Researcher: The target is a Cyanovirin-N domain-containing protein from Cyanophyceae.

Target sequence: MNKFSLGLSLSCALIGASLLWSPPKAQAESCNYFAGTAVAGQAVNVDLCSISRASARSVNFVYYLGNEKVVSQANCQNGTWTTFPEKQVHRPQSRATQRMLEVVCSYNGGNNAAFVFDPPSNVRNSPNGTVLCTINSPTTINIYGSAGPWYYTDVCGSIGVIHSSQLKF

Starting minibinder: MSEDKRKLKRVFKLHLAEFDEKGFVEEVKKVFGDKVSEEQLEEFVKIFREIIKNPKRAEELIEEALEIIA

Structure prediction before any mutation:
């Protein structure tokens, strides 16, 4: 066997083995944001990967009300959303749907990344809440939107928040 | 499930999430027009109000409303 042929095979195998050893971040699973329970008890889950700005005041998004997929456009000027295909306007009457609008209207882009420049940097389950994990080395993380100075990220393996003071875009 | 039943179920779910009886009535009229009589609409409103009182029965009571539109 030629050493070069074996070397090329090992390089391909090592690349493949490296992919096997790197646990796939739950990149698709990390798009789900549980906003809470609506007033009639239905779970409100926002698909953060569906969020797409349509205009200065309008943001397209998908959420799930229980198992019901709801295609929607937020009006971020007046705090409402329109559901499709029915084109019906809804106003929030629960913290869950208020949080949904806050996340959707604060969203800066679906594939944004930010550099964590001054570790140690805490990622929390909610603004000023319990630490989910700590970033200990400068690294680039995925950003899925914000609520005030707090940015949503999946770096802990689930959706958490990190303060903007730790980030460079 | 029929398209009309699917639409009605969705109208219930979306407006129950905000306890929005007024929006529910407006959307039923908009979506169904003359397919839904005033008597049927009154039945749907009674069911909507019963769900507000007892949200645990929502799935059962919505199914009862779907039988009315069939």
């Amino acid at each position: 066997m030629n050493k070069f042929s074996l070397g090329l095979s090992l390089s391909c195998a090592l690349i493949g083995a490296s992919l096997l050893w790197s646990p796939p971040k739950a990149q698709a699973e990390s798009c789900n944001y549980f906003a809470g329970t609506a007033v009639a008890g239905q779970a409100v889950n926002v698909d953060l990967c569906s969020i797409s700005r349509a205009s200065a005041r309008s943001v397209n998004f998908v959420y799930y009300l229980g198992n019901e997929k709801v295609v929607s456009q937020a009006n971020c000027q007046n705090g409402t959303w329109t559901t499709f295909p029915e084109k019906q306007v809804h106003r929030p009457q629960s913290r869950a749907t208020q949080r949904m609008l806050e996340v959707v209207c604060s969203y800066n882009g679906g594939n944004n990344a930010a550099f964590v420049f001054d570790p140690p940097s805490n990622v929390r389950n909610s603004p000023n809440g319990t630490v989910l994990c700590t970033i200990n080395s400068p690294t680039t993380i995925n950003i899925y939107g914000s609520a005030g100075p707090w940015y949503y990220t999946d770096v802990c393996g689930s959706i958490g928040v990190i303060h903007s003071s730790q980030l460079k875009f | 499930m029929s398209e009309d039943k699917r639409k009605l179920k969705r109208v219930f779910k979306l407006h129950l999430a905000e306890f929005d009886e007024k929006g529910f009535v407006e959307e039923v009229k908009k979506v169904f027009g003359d397919k839904v009589s005033e008597e049927q609409l009154e039945e749907f409103v009674k069911i909507f109000r019963e769900i507000i009182k007892n949200p645990k029965r929502a799935e059962e009571l919505i199914e009862e409303a779907l039988e009315i539109i069939a």

Modeller: All structures and binding outcomes here are predictions, with no experiment behind them.

Researcher: The binder's K13, in helix 1, hydrogen-bonds to the target's N67 and lies against E68, forming a salt bridge. In which direction does K13L push binding?

Modeller: Sharply upward, in the prediction, so this becomes the best design so far. Leucine gives up those contacts and rests against the target's Q42. Since losing a salt bridge brings no net penalty, the site may suit a compact, nonpolar side chain better than a long, charged one.

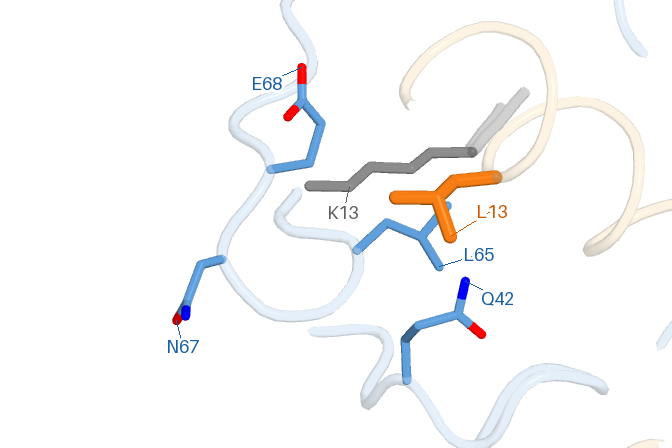
K13L near the target's Q42, L65, N67 and E68, with the old side chain gray, the new one orange and target residues blue. Dashes in these pictures mark polar contacts in a single prediction; the text follows the consensus of the predictions, so the two can differ.

Researcher: With L13 in place, the binder's E27 in helix 2 touches the target's Q88 and the similarly charged E86. How do you rate E27R?

Modeller: Most likely neutral for predicted binding, so E27 stays. Arginine touches E86 without the charge repulsion, but the binder's K30 loses its hydrogen bond to the E86 backbone. The gains and losses may cancel.

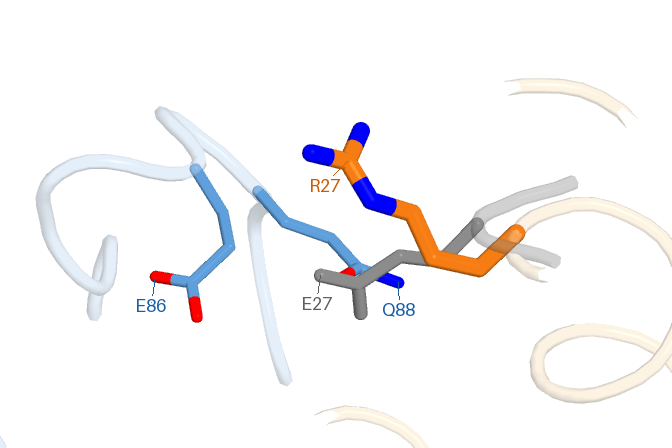
E27R beside the target's E86 and Q88.

Researcher: The binder's L14, in helix 1, sits against the target's V70. Should L14Y be avoided?

Modeller: Yes, predicted binding drops steeply, and leucine stays. The variant cannot be placed reliably on the target, so there are no new contacts to interpret. A bulky ring with a polar tip may not fit the space that leucine fills.

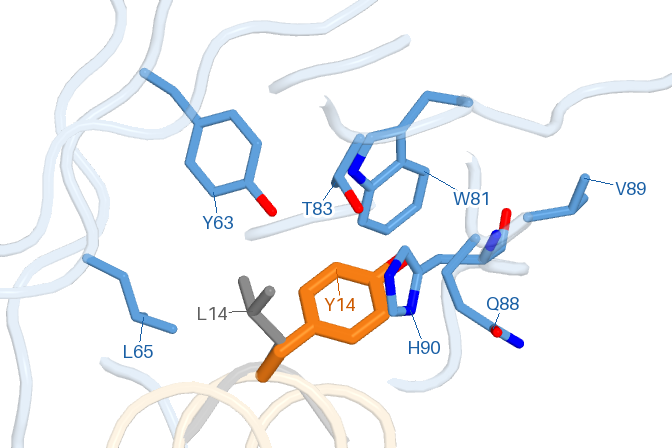
L14Y superimposed on the earlier design's pose, among target residues including Y63, L65, W81 and H90.

Researcher: The binder's L13 rests against the target's Q42. Is L13A something I'd regret ordering?

Modeller: Probably; modelled binding gets worse, so L13 is kept. Alanine's backbone hydrogen-bonds to Q42, but the packing is gone, as is a contact between the binder's H15 and the target's H90. Leucine seems to offer useful nonpolar bulk as well as a lack of charge.

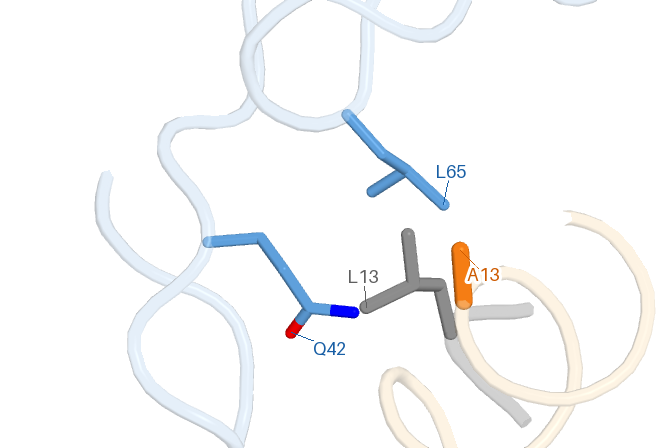
L13A beside the target's Q42 and L65.

Researcher: L14M replaces the binder's leucine that touches the target's V70. Is this variant worse at binding than the best design so far?

Modeller: Yes, it is predicted to be far worse and is set aside. Methionine keeps V70 and reaches the target's H90, while the binder's H15 loses contact with H90 and its E27 with the target's E86. The longer, more flexible chain may disturb the fit around it.

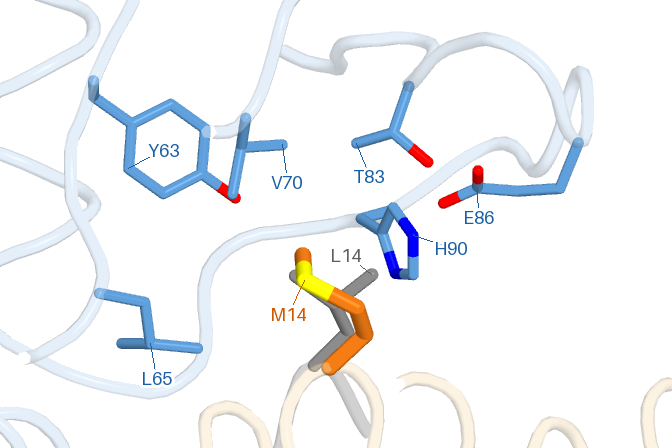
L14M among target residues including V70, T83, E86 and H90.

Researcher: The binder's E27 lies against the target's E86 and Q88. Does E27N leave binding increased, decreased or unchanged?

Modeller: Essentially unchanged in the prediction, so it is not adopted. Asparagine touches both residues without carrying a charge. With negative, positive and neutral side chains faring alike, the repulsion from E86 appears to matter little.

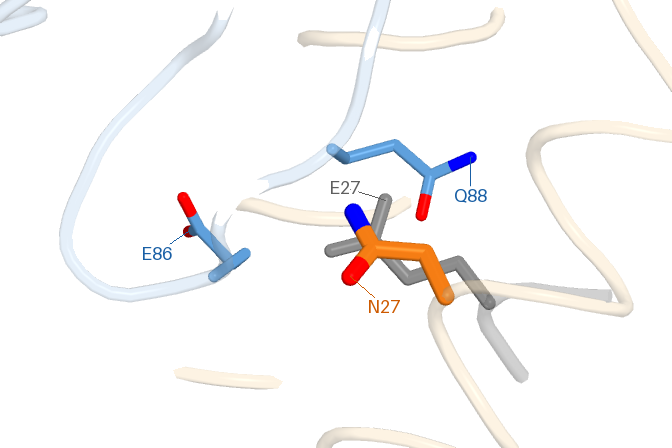
E27N beside the target's E86 and Q88.

Researcher: In helix 4, the binder's A58 touches the target's A40. Which way does A58R push binding?

Modeller: Upward, by the prediction, and the best design so far now carries K13L and A58R. Arginine hydrogen-bonds to the A40 backbone and lies against the target's Q42, while the binder's L13 trades its packing against Q42 for a backbone hydrogen bond. Arginine's reach and hydrogen-bond donors probably secure this target loop in a way alanine cannot.

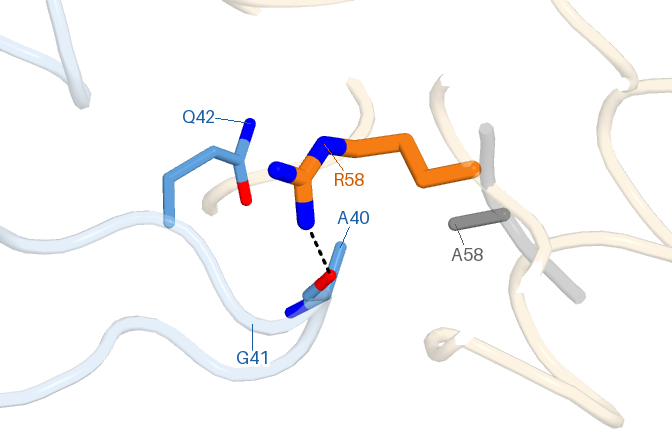
A58R beside the target's A40, G41 and Q42.

Researcher: In that design, the binder's L14 touches the target's V70, T83 and E86. How do you rate L14M in this setting?

Modeller: Most likely harmful to predicted binding, so leucine remains. Methionine again touches V70 and H90, but gives up T83 and E86. A loss in both backgrounds suggests that leucine's branched shape matters, and that being hydrophobic is not enough.

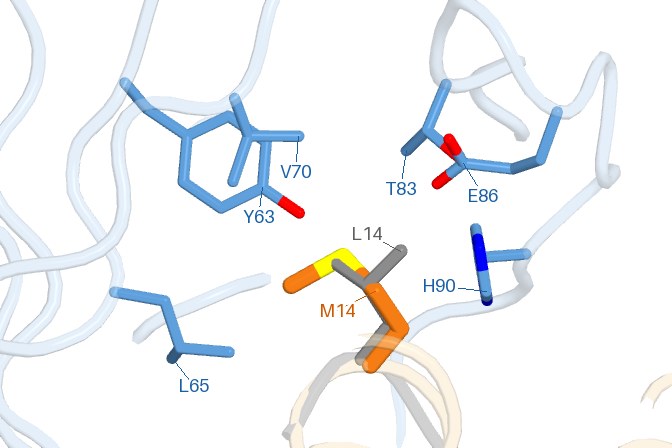
L14M in the design carrying R58, near target residues including V70, T83, E86 and H90.

Researcher: The binder's P55 sits in a loop and contacts the target's A40. Should I avoid P55M?

Modeller: Yes, computed binding falls a long way, and proline stays. Methionine still touches A40, but the binder's R58 loses both its hydrogen bond to A40 and its contact with the target's Q42. Proline restricts the backbone, so it may hold the loop in a shape that positions R58.

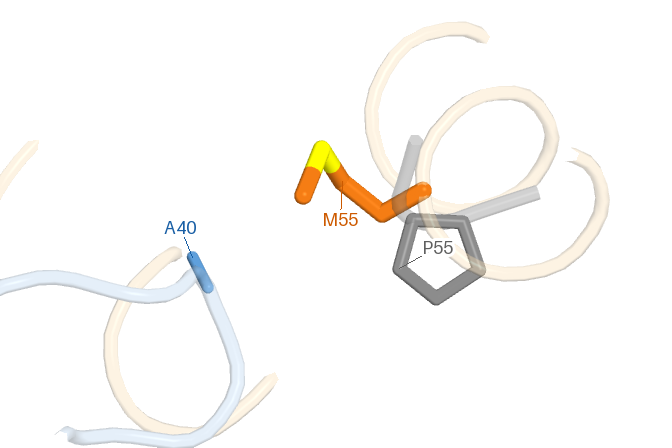
P55M beside the target's A40, with the old binder superimposed on the new pose.

Researcher: Would I regret ordering L14R, which changes the binder's side chain facing the target's V70, T83 and E86?

Modeller: Probably; predicted binding gets much worse, so the mutation is dropped. No dependable bound arrangement emerges. Although the target's acidic E86 is close, burying a long, charged side chain beside V70 plausibly costs more than a salt bridge could repay.

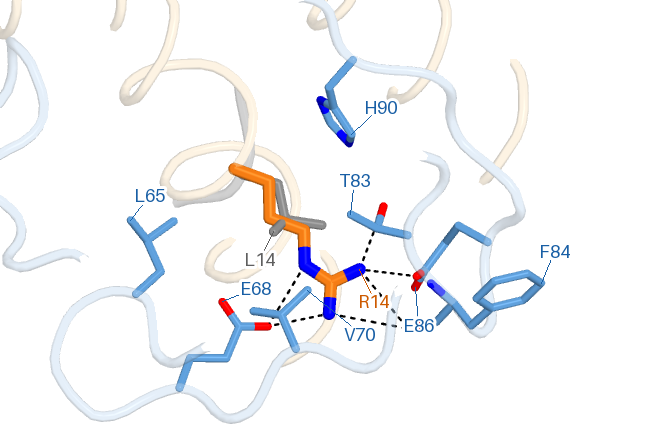
L14R with target residues including L65, E68, V70, T83 and E86.

Researcher: The binder's E18, in helix 1, touches the target's W81, Q93 and T97, hydrogen-bonding to T97 and the Q93 backbone. Is E18D worse at binding than the best design so far?

Modeller: No, they are predicted to be comparable, and E18 is retained. Aspartate keeps both hydrogen bonds. It loses W81 but touches the target's P92 and bonds to the backbone of S94. The shorter side chain apparently still delivers its carboxylate to the same polar site.

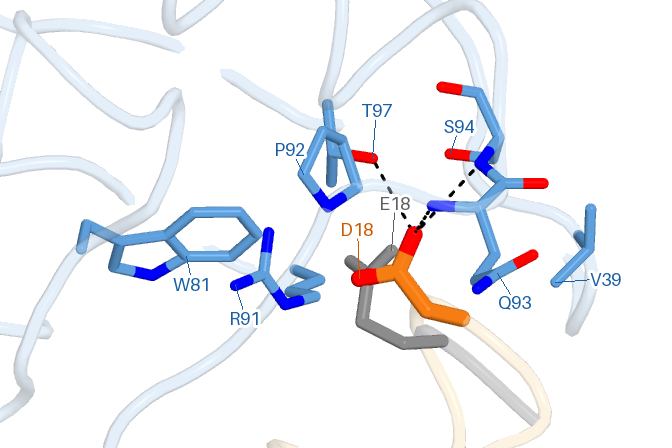
E18D among target residues including W81, P92, Q93, S94 and T97.

Researcher: The binder's K30, in helix 2, only grazes the target's E86. How would you classify the effect of K30R on binding?

Modeller: About unchanged, as modelled, so lysine stays. Arginine also just brushes E86. Exchanging one positive side chain for another at the rim probably alters little that the target senses.

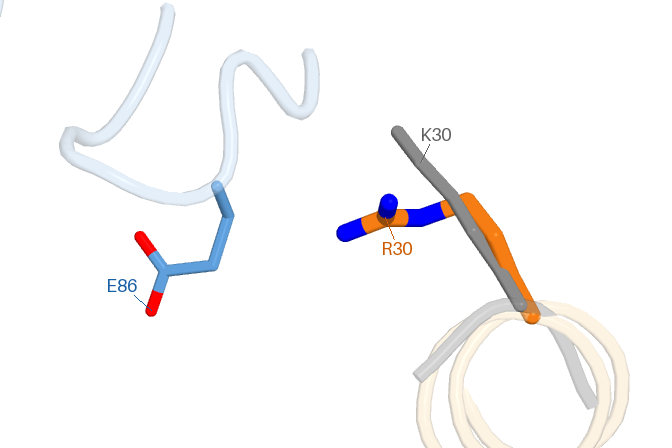
K30R beside the target's E86.

Researcher: The binder's A17, in helix 1, nestles against the target's L65. In which direction does A17Q move binding?

Modeller: Steeply downward, in the prediction, so alanine is kept. Glutamine retains L65 and adds a hydrogen bond to the target's Y63. However, the binder's neighbouring E18 loses the target's W81 and its bond to the Q93 backbone, engaging H90 instead. The added bulk seems to push E18 out of its preferred position.

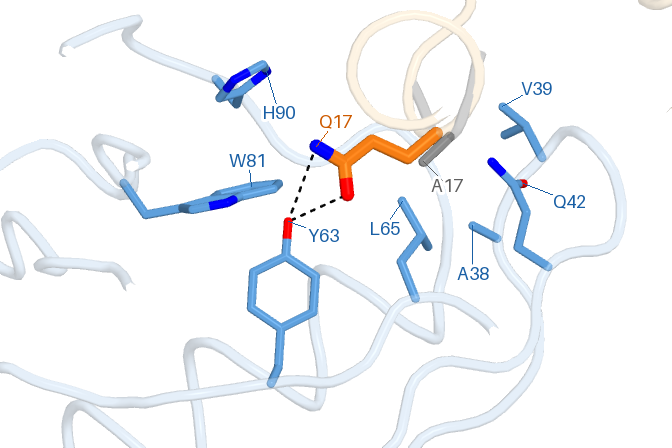
A17Q among target residues including Y63, L65, W81 and H90.

Researcher: The binder's loop residue F19 leans on the target's V39 and A40. How do you rate F19G?

Modeller: Most likely beneficial for predicted binding, and it joins K13L and A58R in the best design so far. Glycine hardly contacts V39, but the binder's L16 now meets A40, and its A17 forms a backbone-to-backbone hydrogen bond with V39. Removing the ring, or freeing the backbone, may let the end of helix 1 settle against the target loop.

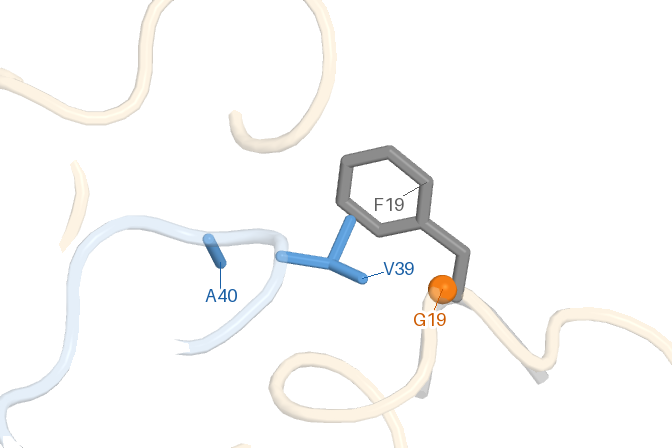
F19G beside the target's V39 and A40.

Researcher: The binder's E18 now touches the target's W81, P92, Q93 and T97, still bonding to T97 and the Q93 backbone. Should E18H be avoided?

Modeller: Yes, binding is expected to drop greatly, so glutamate stays. Histidine touches W81, H90 and Q93 on the target and hydrogen-bonds to H90 and the R91 backbone, but both original bonds vanish. Its ring probably cannot match the way a carboxylate accepts hydrogen bonds here.

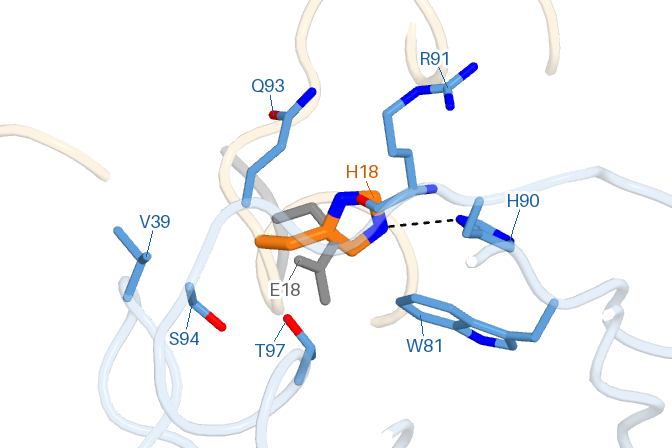
E18H among target residues including W81, H90, R91, Q93 and T97.

Researcher: E18Q puts an amide in place of the binder's acid that bonds to the target's Q93 and T97. Does this variant bind worse than the best design so far?

Modeller: Yes, it is predicted to be worse and is not kept. Glutamine holds on to the target's W81 and Q93, including the backbone bond, but loses P92 and T97. As it is nearly the size of glutamate, the carboxylate itself seems to be what counts.

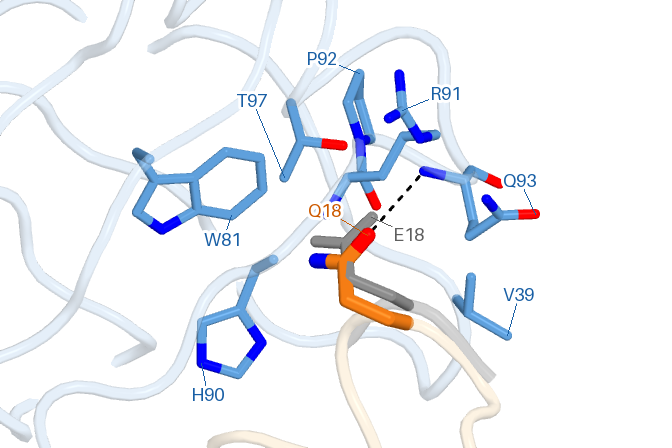
E18Q among target residues including W81, P92, Q93 and T97.

Researcher: Which design is best overall?

Modeller: The one carrying K13L, F19G and A58R. It is predicted to bind far better than the start, and its interface is modelled with confidence.

Its sequence: MSEDKRKLKRVFLLHLAEGDEKGFVEEVKKVFGDKVSEEQLEEFVKIFREIIKNPKRREELIEEALEIIA

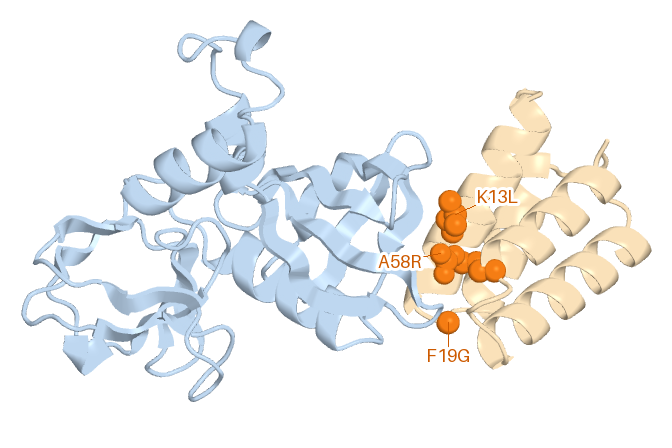
The final complex, with the target pale blue, the binder pale orange and the side chains that differ from the start as orange spheres.

Researcher: What does this target want from a binder?

Modeller: The predictions favor an interface carried mainly by the binder's helix 1. They prefer leucine to lysine or alanine at 13, leucine at 14 against the target's V70 and T83, and a small alanine at 17 against its L65. Position 18 does best with either acid, bonding to the target's T97 and Q93 backbone. The binder's R10 forms salt bridges with the target's E68 and E86, though no mutation tests their importance.

Around the target's V39 and A40, the predictions favor glycine at binder position 19, proline at 55 and arginine at 58, while positions 27 and 30 tolerate the substitutions tried. They argue against aromatic, longer or charged replacements at 14, extra bulk at 17, removing the acid at 18 and giving up the proline at 55, even when the replacement makes contacts of its own.